# Nanobody changes at the Rieske domain surface, trial by trial

The target is a Rieske domain-containing protein from Hyphomicrobiaceae, possibly one domain of a longer chain. Rieske domains typically hold an iron-sulfur cluster between two cysteines and two histidines. The binder is a nanobody, a single antibody domain that makes most of its contacts through three loops, CDR1 to CDR3. Every structure and every outcome here is computed; nothing has been measured in the laboratory.

Target sequence: MGLDDNETAENWTVVATVPDVPINGLQEVHFGRHVILLVNFENEIRAFQGLCPHQLARLGEGMLVDDMIQCPRHLARFSLADGSCSGGWQLAPLRRYEVQIEDGNILLKDPLVALE

Starting nanobody sequence: QVQLVESGGGSVQAGGSLRLSCAASGNILDLFAMGWFRQAPGKEREGVAALILVIDITYYADSVKGRFTVSLDNAKNTVYLQMNSLKPEDTALYYCAANGSLDLDGEFTPGDYDYWGQGTQVTVSA

In silico complex, binder last:
């Protein structure tokens, strides 16, 4: 029986399994009210905001082009490294979220906190 | 079903402030976005401020940036619009709106918003 973990009001919650996210692909998941994009790139799982900052297109309907997320509507691209928009578009970076993998499960912090 | 009730409208002199409230009730966990629109006589309805709940991002029309602030009180399920440095051109009927679907064309596309309040009048005199 461990120590009382409630003192921090921070939990990790399973949102998907690793097989749910296609290798070199995208998977939209919902975490409470949040729309999250999971990305599997070279067997590393990352998590981003699930809507494009321009006109709110669903990024899970897009594709992964090398190490970038490509929006399905306007073809803007966002880096997996920091969420930044590339080239001729001046869009805000995608928010990123910390991910943990435990026993084939993908976990997010609850409550959700965006990375810097 | 979601119901939206606006309050806080009224008359104020230019340079003044008002705070609008929009209380939401019903299946509020189904909401993806909440926003404020306005319509002046003889003009088309335009977006003012939006909170995209599902990604925690706010948007503002260029004409109100730096003067208006949208915020959410989760405990009361209420969205506020704080309006500072008001100008006569801000005179309009202000509507609270909410989106209950995940198929958005944009933050200020009225057709994306499924629920609408009745509106509250804001009048700014010179």

Residues in both chains are counted straight along the sequences shown, not by an antibody numbering scheme.

The site on the target combines strand residues (Glu28, His30, His34, Val35, Gln49) with loop residues (Arg33, Gly50, Leu51, Pro53, Gln55, Leu56, Arg58, Arg73 and the stretch from Ala92 to Arg95). It is a greasy patch of Val35, Leu51 and Leu56 with several arginines around it. In the starting model, CDR2 of the nanobody covers much of this patch: Ile52, Val54, Ile55 and Tyr59 all make nonpolar contacts, and the backbone of Val54 pairs with that of target Val35. CDR3 adds Leu102, Leu104 and Asp105, and framework residue Asn74 hydrogen-bonds to target Arg33.

Each trial alters one nanobody residue in the template, meaning the best-ranked design so far.

Trial 1. The change is Gly106 to Asp, in CDR3. Glycine has no side chain, and here it only grazes target Gln55 and Leu56. The variant ranks worse, so the starting design remains the template. Asp106 finds no steady partner on the target, and two neighbors lose contacts: Leu102 no longer rests on Val35, and the backbone of Leu104 drops its hydrogen bond to Arg73. A likely reason is that the new side chain brings bulk and charge to a spot that offers it no partner.

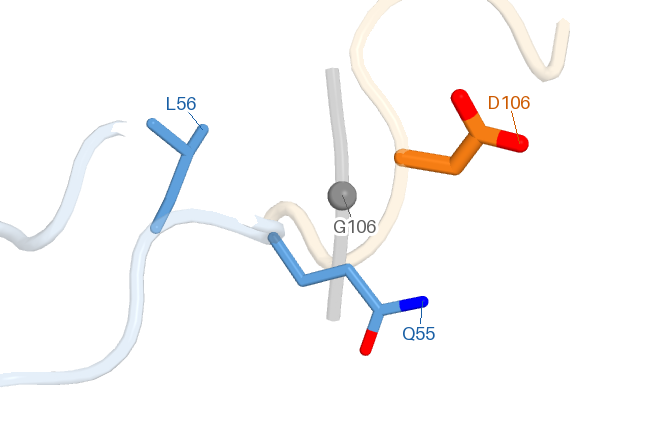
Close-up of Gly106 to Asp, with the old side chain in gray, the new one in orange, and target residues Gln55 and Leu56 in blue. The close-ups each come from a single predicted structure, whose polar contacts are dashed; the text counts only contacts that most of the models share.

Trial 2. Tyr59, at the end of CDR2, changes to Lys. The tyrosine does two jobs: its side chain hydrogen-bonds to the backbone of target Pro53, and its ring lies against Leu56. The result is a predicted loss, and the template is unchanged. Lys59 keeps the hydrogen bond to Pro53 but not the contact with Leu56. Asn74 also loses its bond to Arg33, and the Leu104 backbone its bond to Arg73. Lysine has no aromatic ring to lay on a leucine, which probably accounts for part of the drop.

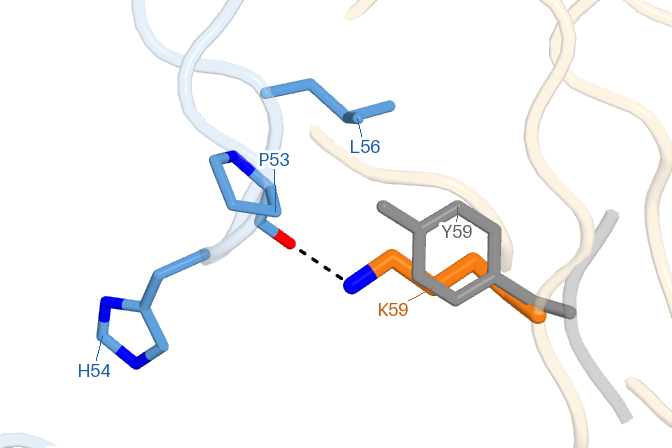
Close-up of Tyr59 to Lys, with target residues Pro53, His54 and Leu56.

Trial 3. The next change is Asp56 to Leu, in the middle of CDR2. In the template, the backbone of Asp56 hydrogen-bonds to target Arg95. The variant ranks far worse and is dropped. The model no longer settles on a trustworthy placement, so no new contacts can be read. Leucine could in principle make the same backbone bond, so the listed contact doesn't explain the fall; losing a negative charge close to an arginine may contribute.

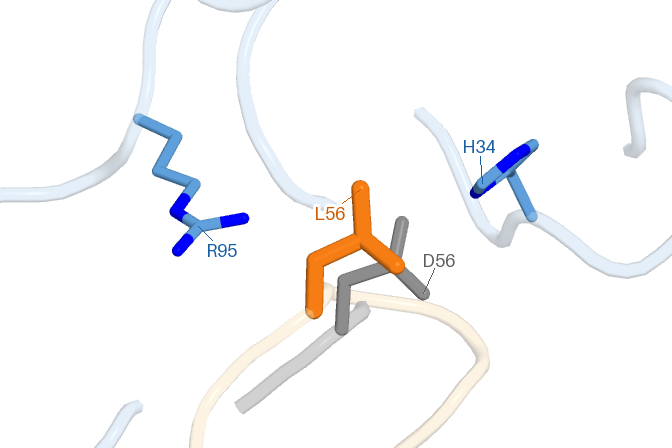
Close-up of Asp56 to Leu, with target residues His34 and Arg95.

Trial 4. Leu53 to Gly is also in CDR2. Leu53 sits at the margin, brushing target Arg33 and His34. Removing its side chain brings a large predicted loss, and the template stands. Again the model gives no reliable pose. Such slight contacts seem too little to explain so big an effect. Glycine makes a backbone more flexible, so a less well-held loop is one possibility.

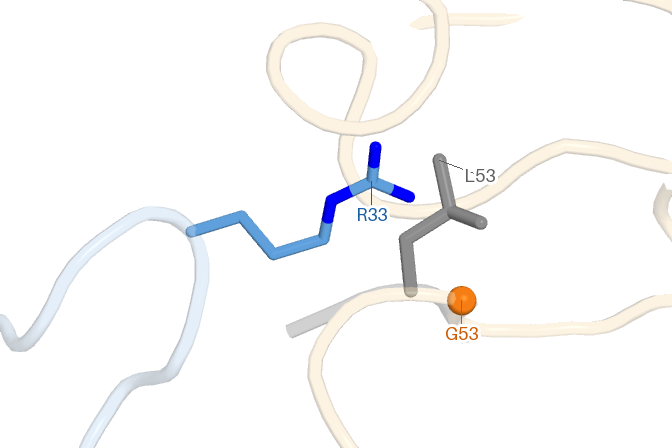
Close-up of Leu53 to Gly, with the variant laid onto the earlier design's pose and target residue Arg33 drawn.

Trial 5. Tyr59 is altered again, this time to Trp. The template's tyrosine still bonds to the Pro53 backbone and covers Leu56, and tryptophan would keep an aromatic surface there. This variant ranks far worse, and Tyr59 stays. No dependable pose emerges, so the fate of both contacts is unknown. Tryptophan is larger and lacks tyrosine's hydroxyl, and either difference could matter. Set beside trial 2, the result suggests that neither a polar end nor an aromatic ring is enough alone.

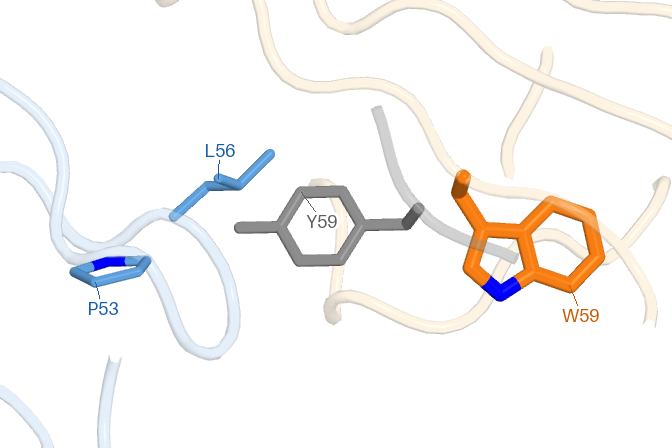
Close-up of Tyr59 to Trp, with target residues Pro53 and Leu56.

Trial 6. In CDR3, Leu102 changes to Ile, a side chain of the same size but branched closer to the backbone. Leu102 lies against both Val35 and Arg58 of the target. The variant ranks worse, and the template keeps its leucine. Ile102 still reaches Arg58 but loses Val35, while the backbones of Ile55 and Leu104 lose their hydrogen bonds to Arg95 and Arg73. The different branching probably keeps isoleucine from covering both residues at once.

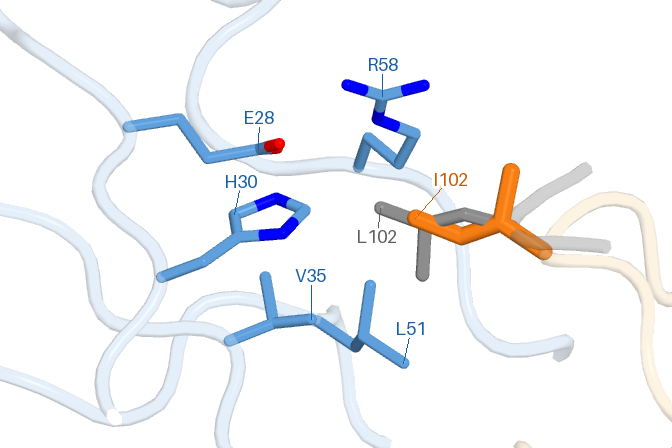
Close-up of Leu102 to Ile, with target residues Glu28, His30, Val35, Leu51 and Arg58.

Trial 7. Ile55 to Leu makes the reverse swap, in CDR2. Ile55 rests on target Gln49 and Leu51, and its backbone bonds to Arg95. The predicted loss is large, and the change is not kept. With no reliable pose, there are no contacts to compare. Size and greasiness are the same in both residues, so shape is the likeliest culprit.

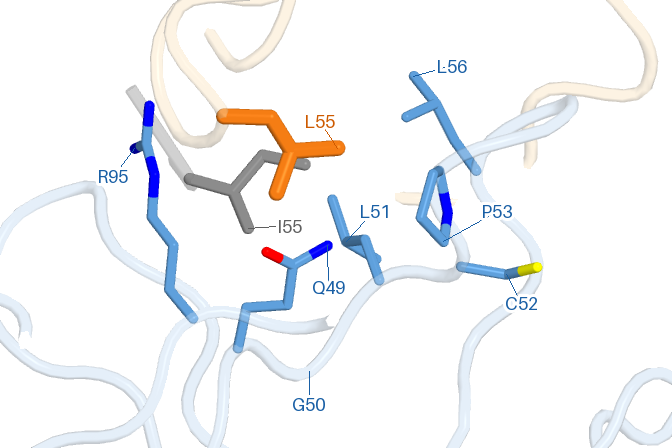
Close-up of Ile55 to Leu, with target residues Gln49, Gly50, Leu51, Cys52, Pro53, Leu56 and Arg95.

Trial 8. Leu104 to Phe puts an aromatic ring into CDR3. Leu104 lies on target Leu56, and its backbone hydrogen-bonds to Arg73. This variant ranks better and becomes the new template. Phe104 keeps both contacts and also reaches Leu51, and nearby Val54 now touches Leu51 too. The broader ring likely covers more of the greasy patch than leucine did.

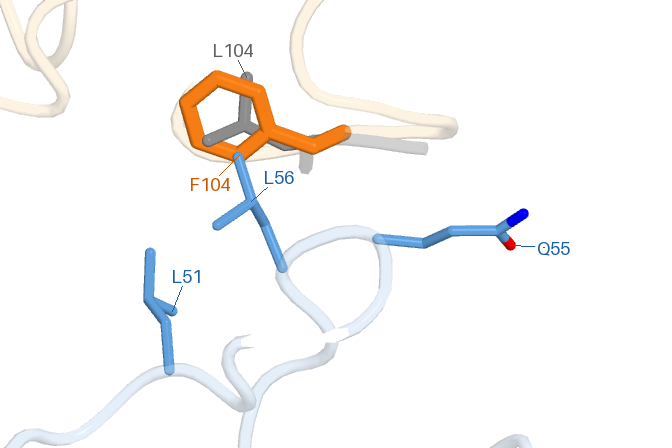
Close-up of Leu104 to Phe, with target residues Leu51, Gln55 and Leu56.

Trial 9. Starting now from the Phe104 design, Val54 changes to Leu. Val54 is central in CDR2: it touches target Arg33, Val35 and Leu51, and its backbone pairs with that of Val35. The variant ranks far worse, so valine remains. The model loses its confident placement altogether. Leucine is larger than valine, and a snug fit beside the target strand may not have room for it.

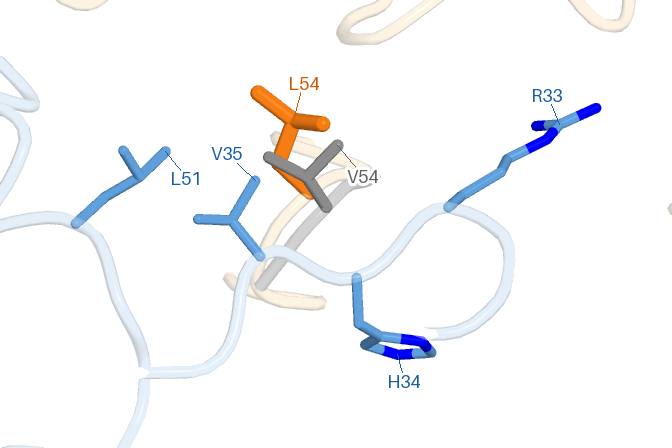
Close-up of Val54 to Leu, with target residues Arg33, His34, Val35 and Leu51.

Trial 10. Ile57 to Arg replaces a greasy CDR2 residue with a long, charged one. Ile57 makes only marginal contact with target Gln49 and Arg95. The outcome is a predicted gain, and Arg57 joins Phe104 in the template. The new side chain hydrogen-bonds to Gln49 and to the backbone of Pro93, and lies along Arg95. That last contact brings two positive charges together, a probable cost that the new hydrogen bonds seem to outweigh.

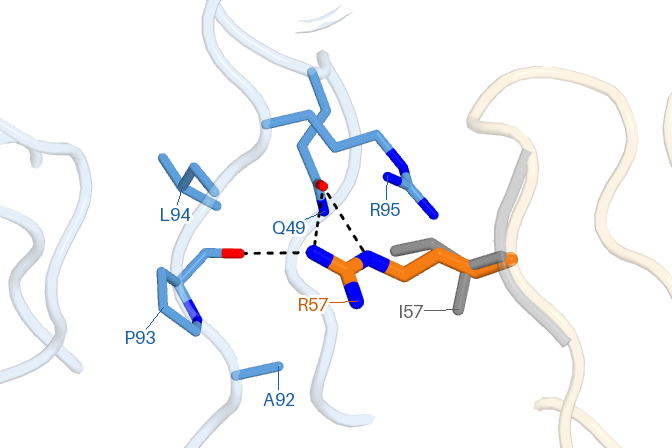
Close-up of Ile57 to Arg, with target residues Gln49, Ala92, Pro93, Leu94 and Arg95.

Trial 11. Asn99 to Ser is a change near the start of CDR3, where the asparagine has no steady contact with the target. The ranking barely moves, and the template is kept. Ser99 has no steady contact either. Elsewhere the Asp105 backbone gains a hydrogen bond to Arg73 while Asn74 loses its bond to Arg33. A small polar residue replacing another, away from the target, would be expected to matter little.

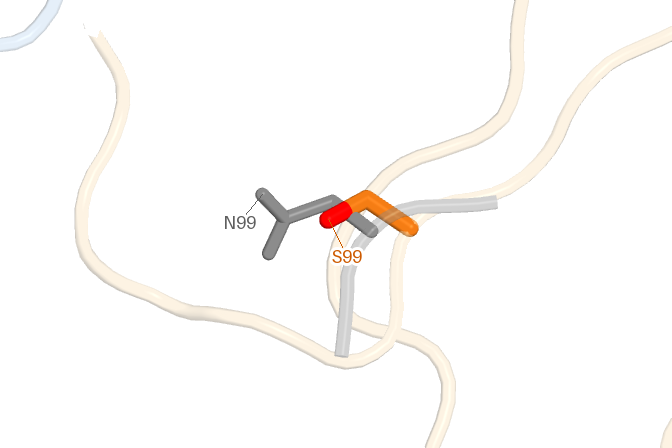
Close-up of Asn99 to Ser, with no target residue close enough to be drawn.

Trial 12. Leu102 is tried as Phe. The leucine still bridges target Val35 and Arg58. The variant ranks worse, and Leu102 stays. Phe102 holds on to Val35 and picks up His30 but gives up Arg58. Arg57 gains contact with Gln49, while Val54 loses Leu51 and Asn74 loses Arg33. The larger ring appears to sit differently, trading one side of leucine's footprint for another.

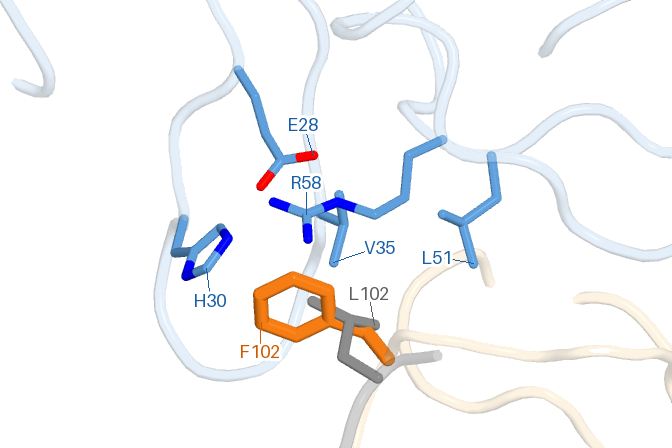
Close-up of Leu102 to Phe, with target residues Glu28, His30, Val35, Leu51 and Arg58.

Trial 13. Phe104 changes to Ile, a smaller, nonaromatic side chain. In the template, Phe104 covers Leu51 and Leu56 and its backbone bonds to Arg73. The change ranks worse, and phenylalanine is retained. Ile104 keeps only Leu56. Also gone are the contact between Val54 and Leu51, the bond from Asn74 to Arg33, and a salt bridge between Asp103 and target Arg58. Isoleucine probably offers too little surface to span both leucines.

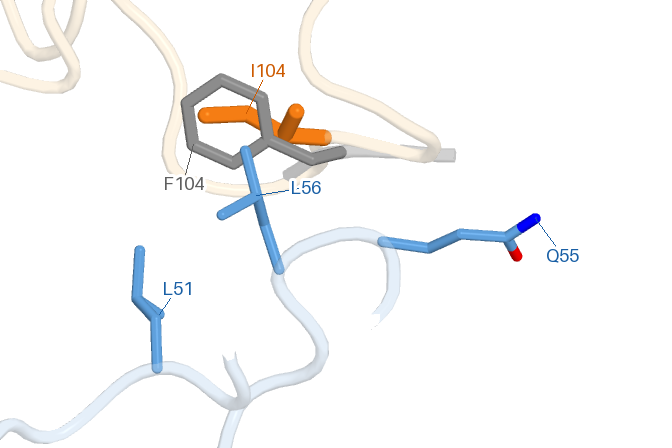
Close-up of Phe104 to Ile, with target residues Leu51, Gln55 and Leu56.

Trial 14. Asp105 to Glu lengthens an acidic CDR3 side chain while keeping its charge. In the current template, Asp105 has only slight contact with target Gln55 and Arg73. The two designs rank about level, and the template carries on. Glu105 has the same slight contacts, in keeping with so conservative a swap.

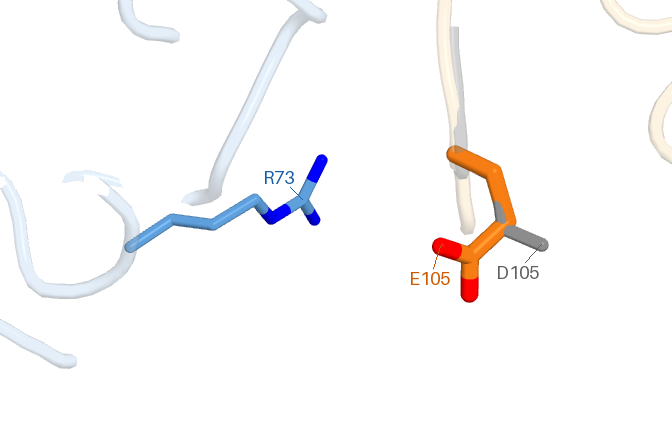
Close-up of Asp105 to Glu, with target residue Arg73.

Trial 15. Phe32 to Tyr adds a hydroxyl to an aromatic residue in CDR1. Phe32 has no steady contact with the target. There is no real difference in rank, and Phe32 stays. Tyr32 makes no steady contact either, so the added polar group finds nothing to work with on the target.

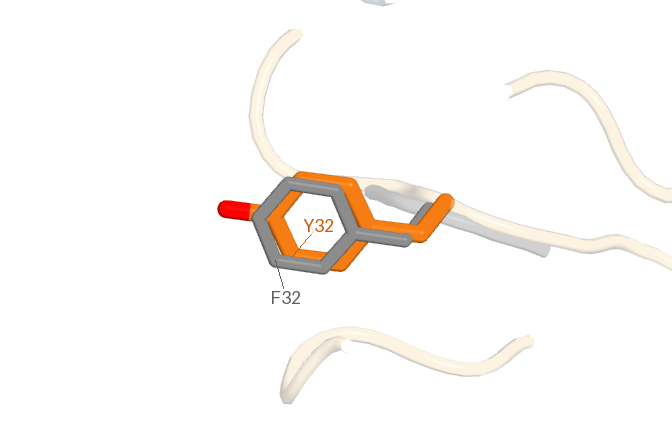
Close-up of Phe32 to Tyr, with no target residue close enough to be drawn.

Trial 16. Val54 is altered once more, to Ile, which adds a single carbon. The valine touches Arg33, Val35 and Leu51 and pairs with the backbone of Val35. The variant ranks far worse, and the template is untouched. Yet Ile54 keeps every one of those contacts, and the only listed loss is the bond from Asn74 to Arg33, which also vanished in trial 11 without harm. The contacts therefore don't explain the result; crowding by the extra carbon is a guess that would also suit trial 9.

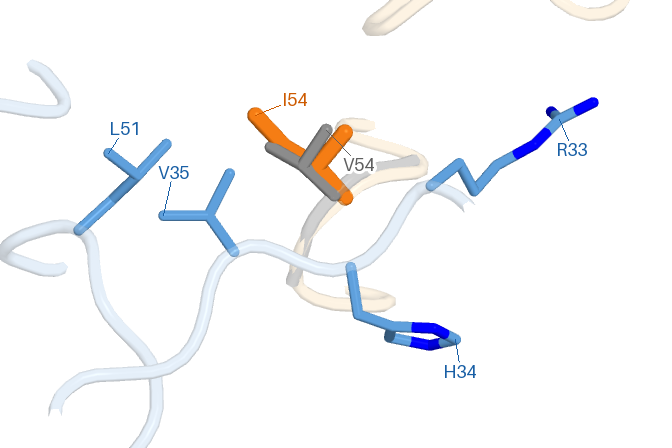
Close-up of Val54 to Ile, with target residues Arg33, His34, Val35 and Leu51.

Trial 17. Leu102 changes to Trp, the largest side chain tried there. The starting point is the same leucine, resting on Val35 and Arg58. The predicted loss is large, and leucine remains. Trp102 touches Glu28, His30 and Val35 but not Arg58, while Val54 loses Leu51 and Asn74 loses Arg33. As with Phe102, the ring appears too big to keep leucine's position between its two partners.

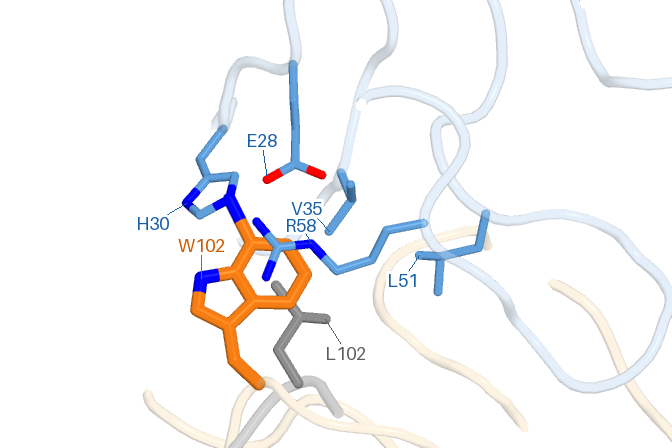
Close-up of Leu102 to Trp, with target residues Glu28, His30, Val35, Leu51 and Arg58.

The overall best is the template as it now stands: the starting nanobody with Leu104 to Phe and Ile57 to Arg. It ranks far better than the start, though confidence in its predicted interface is only moderate.

Final nanobody sequence: QVQLVESGGGSVQAGGSLRLSCAASGNILDLFAMGWFRQAPGKEREGVAALILVIDRTYYADSVKGRFTVSLDNAKNTVYLQMNSLKPEDTALYYCAANGSLDFDGEFTPGDYDYWGQGTQVTVSA

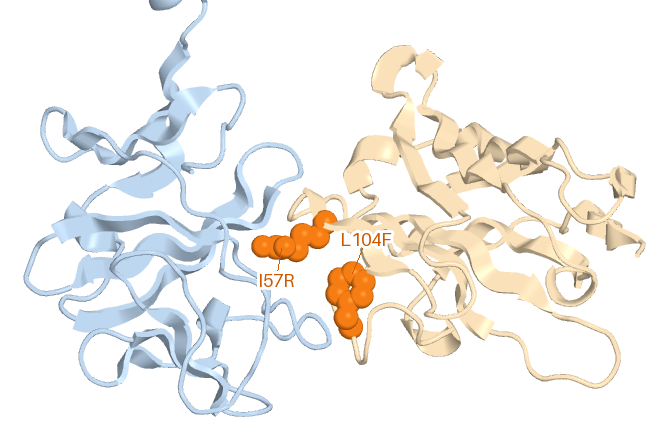
The whole final complex, with the target in pale blue, the binder in pale orange, and the side chains that differ from the start as orange spheres.

What the predictions favor is a compact nonpolar core with polar contacts at its edge. CDR2 carries much of it. Position 54 favors valine beside target Val35; both larger aliphatic residues rank far worse, even when the contacts survive. Position 55 favors isoleucine over leucine against Gln49 and Leu51. Position 59 favors tyrosine, which combines a ring over Leu56 with a hydrogen bond to the Pro53 backbone. Asp56 and Leu53 also look worth keeping, though each was tested by one drastic change and the reasons are unclear.

At the edge of CDR2, position 57 favors a long side chain that can hydrogen-bond, reaching Gln49 and the Pro93 backbone. Arginine does this despite its closeness to Arg95; no uncharged alternative was tried.

In CDR3, position 104 favors a broad aromatic side chain across Leu51 and Leu56, and phenylalanine ranks above both leucine and isoleucine. Position 102 favors leucine, which touches Val35 and Arg58 together; isoleucine and the bigger aromatics each lose one of the two. Position 106 favors glycine over aspartate.

The predictions advise against extra bulk at 54, aromatic rings at 102 and an acidic side chain at 106. They also suggest that conservative changes at 32, 99 and 105 bring little, since those residues have slight or no steady contact with the target in the template.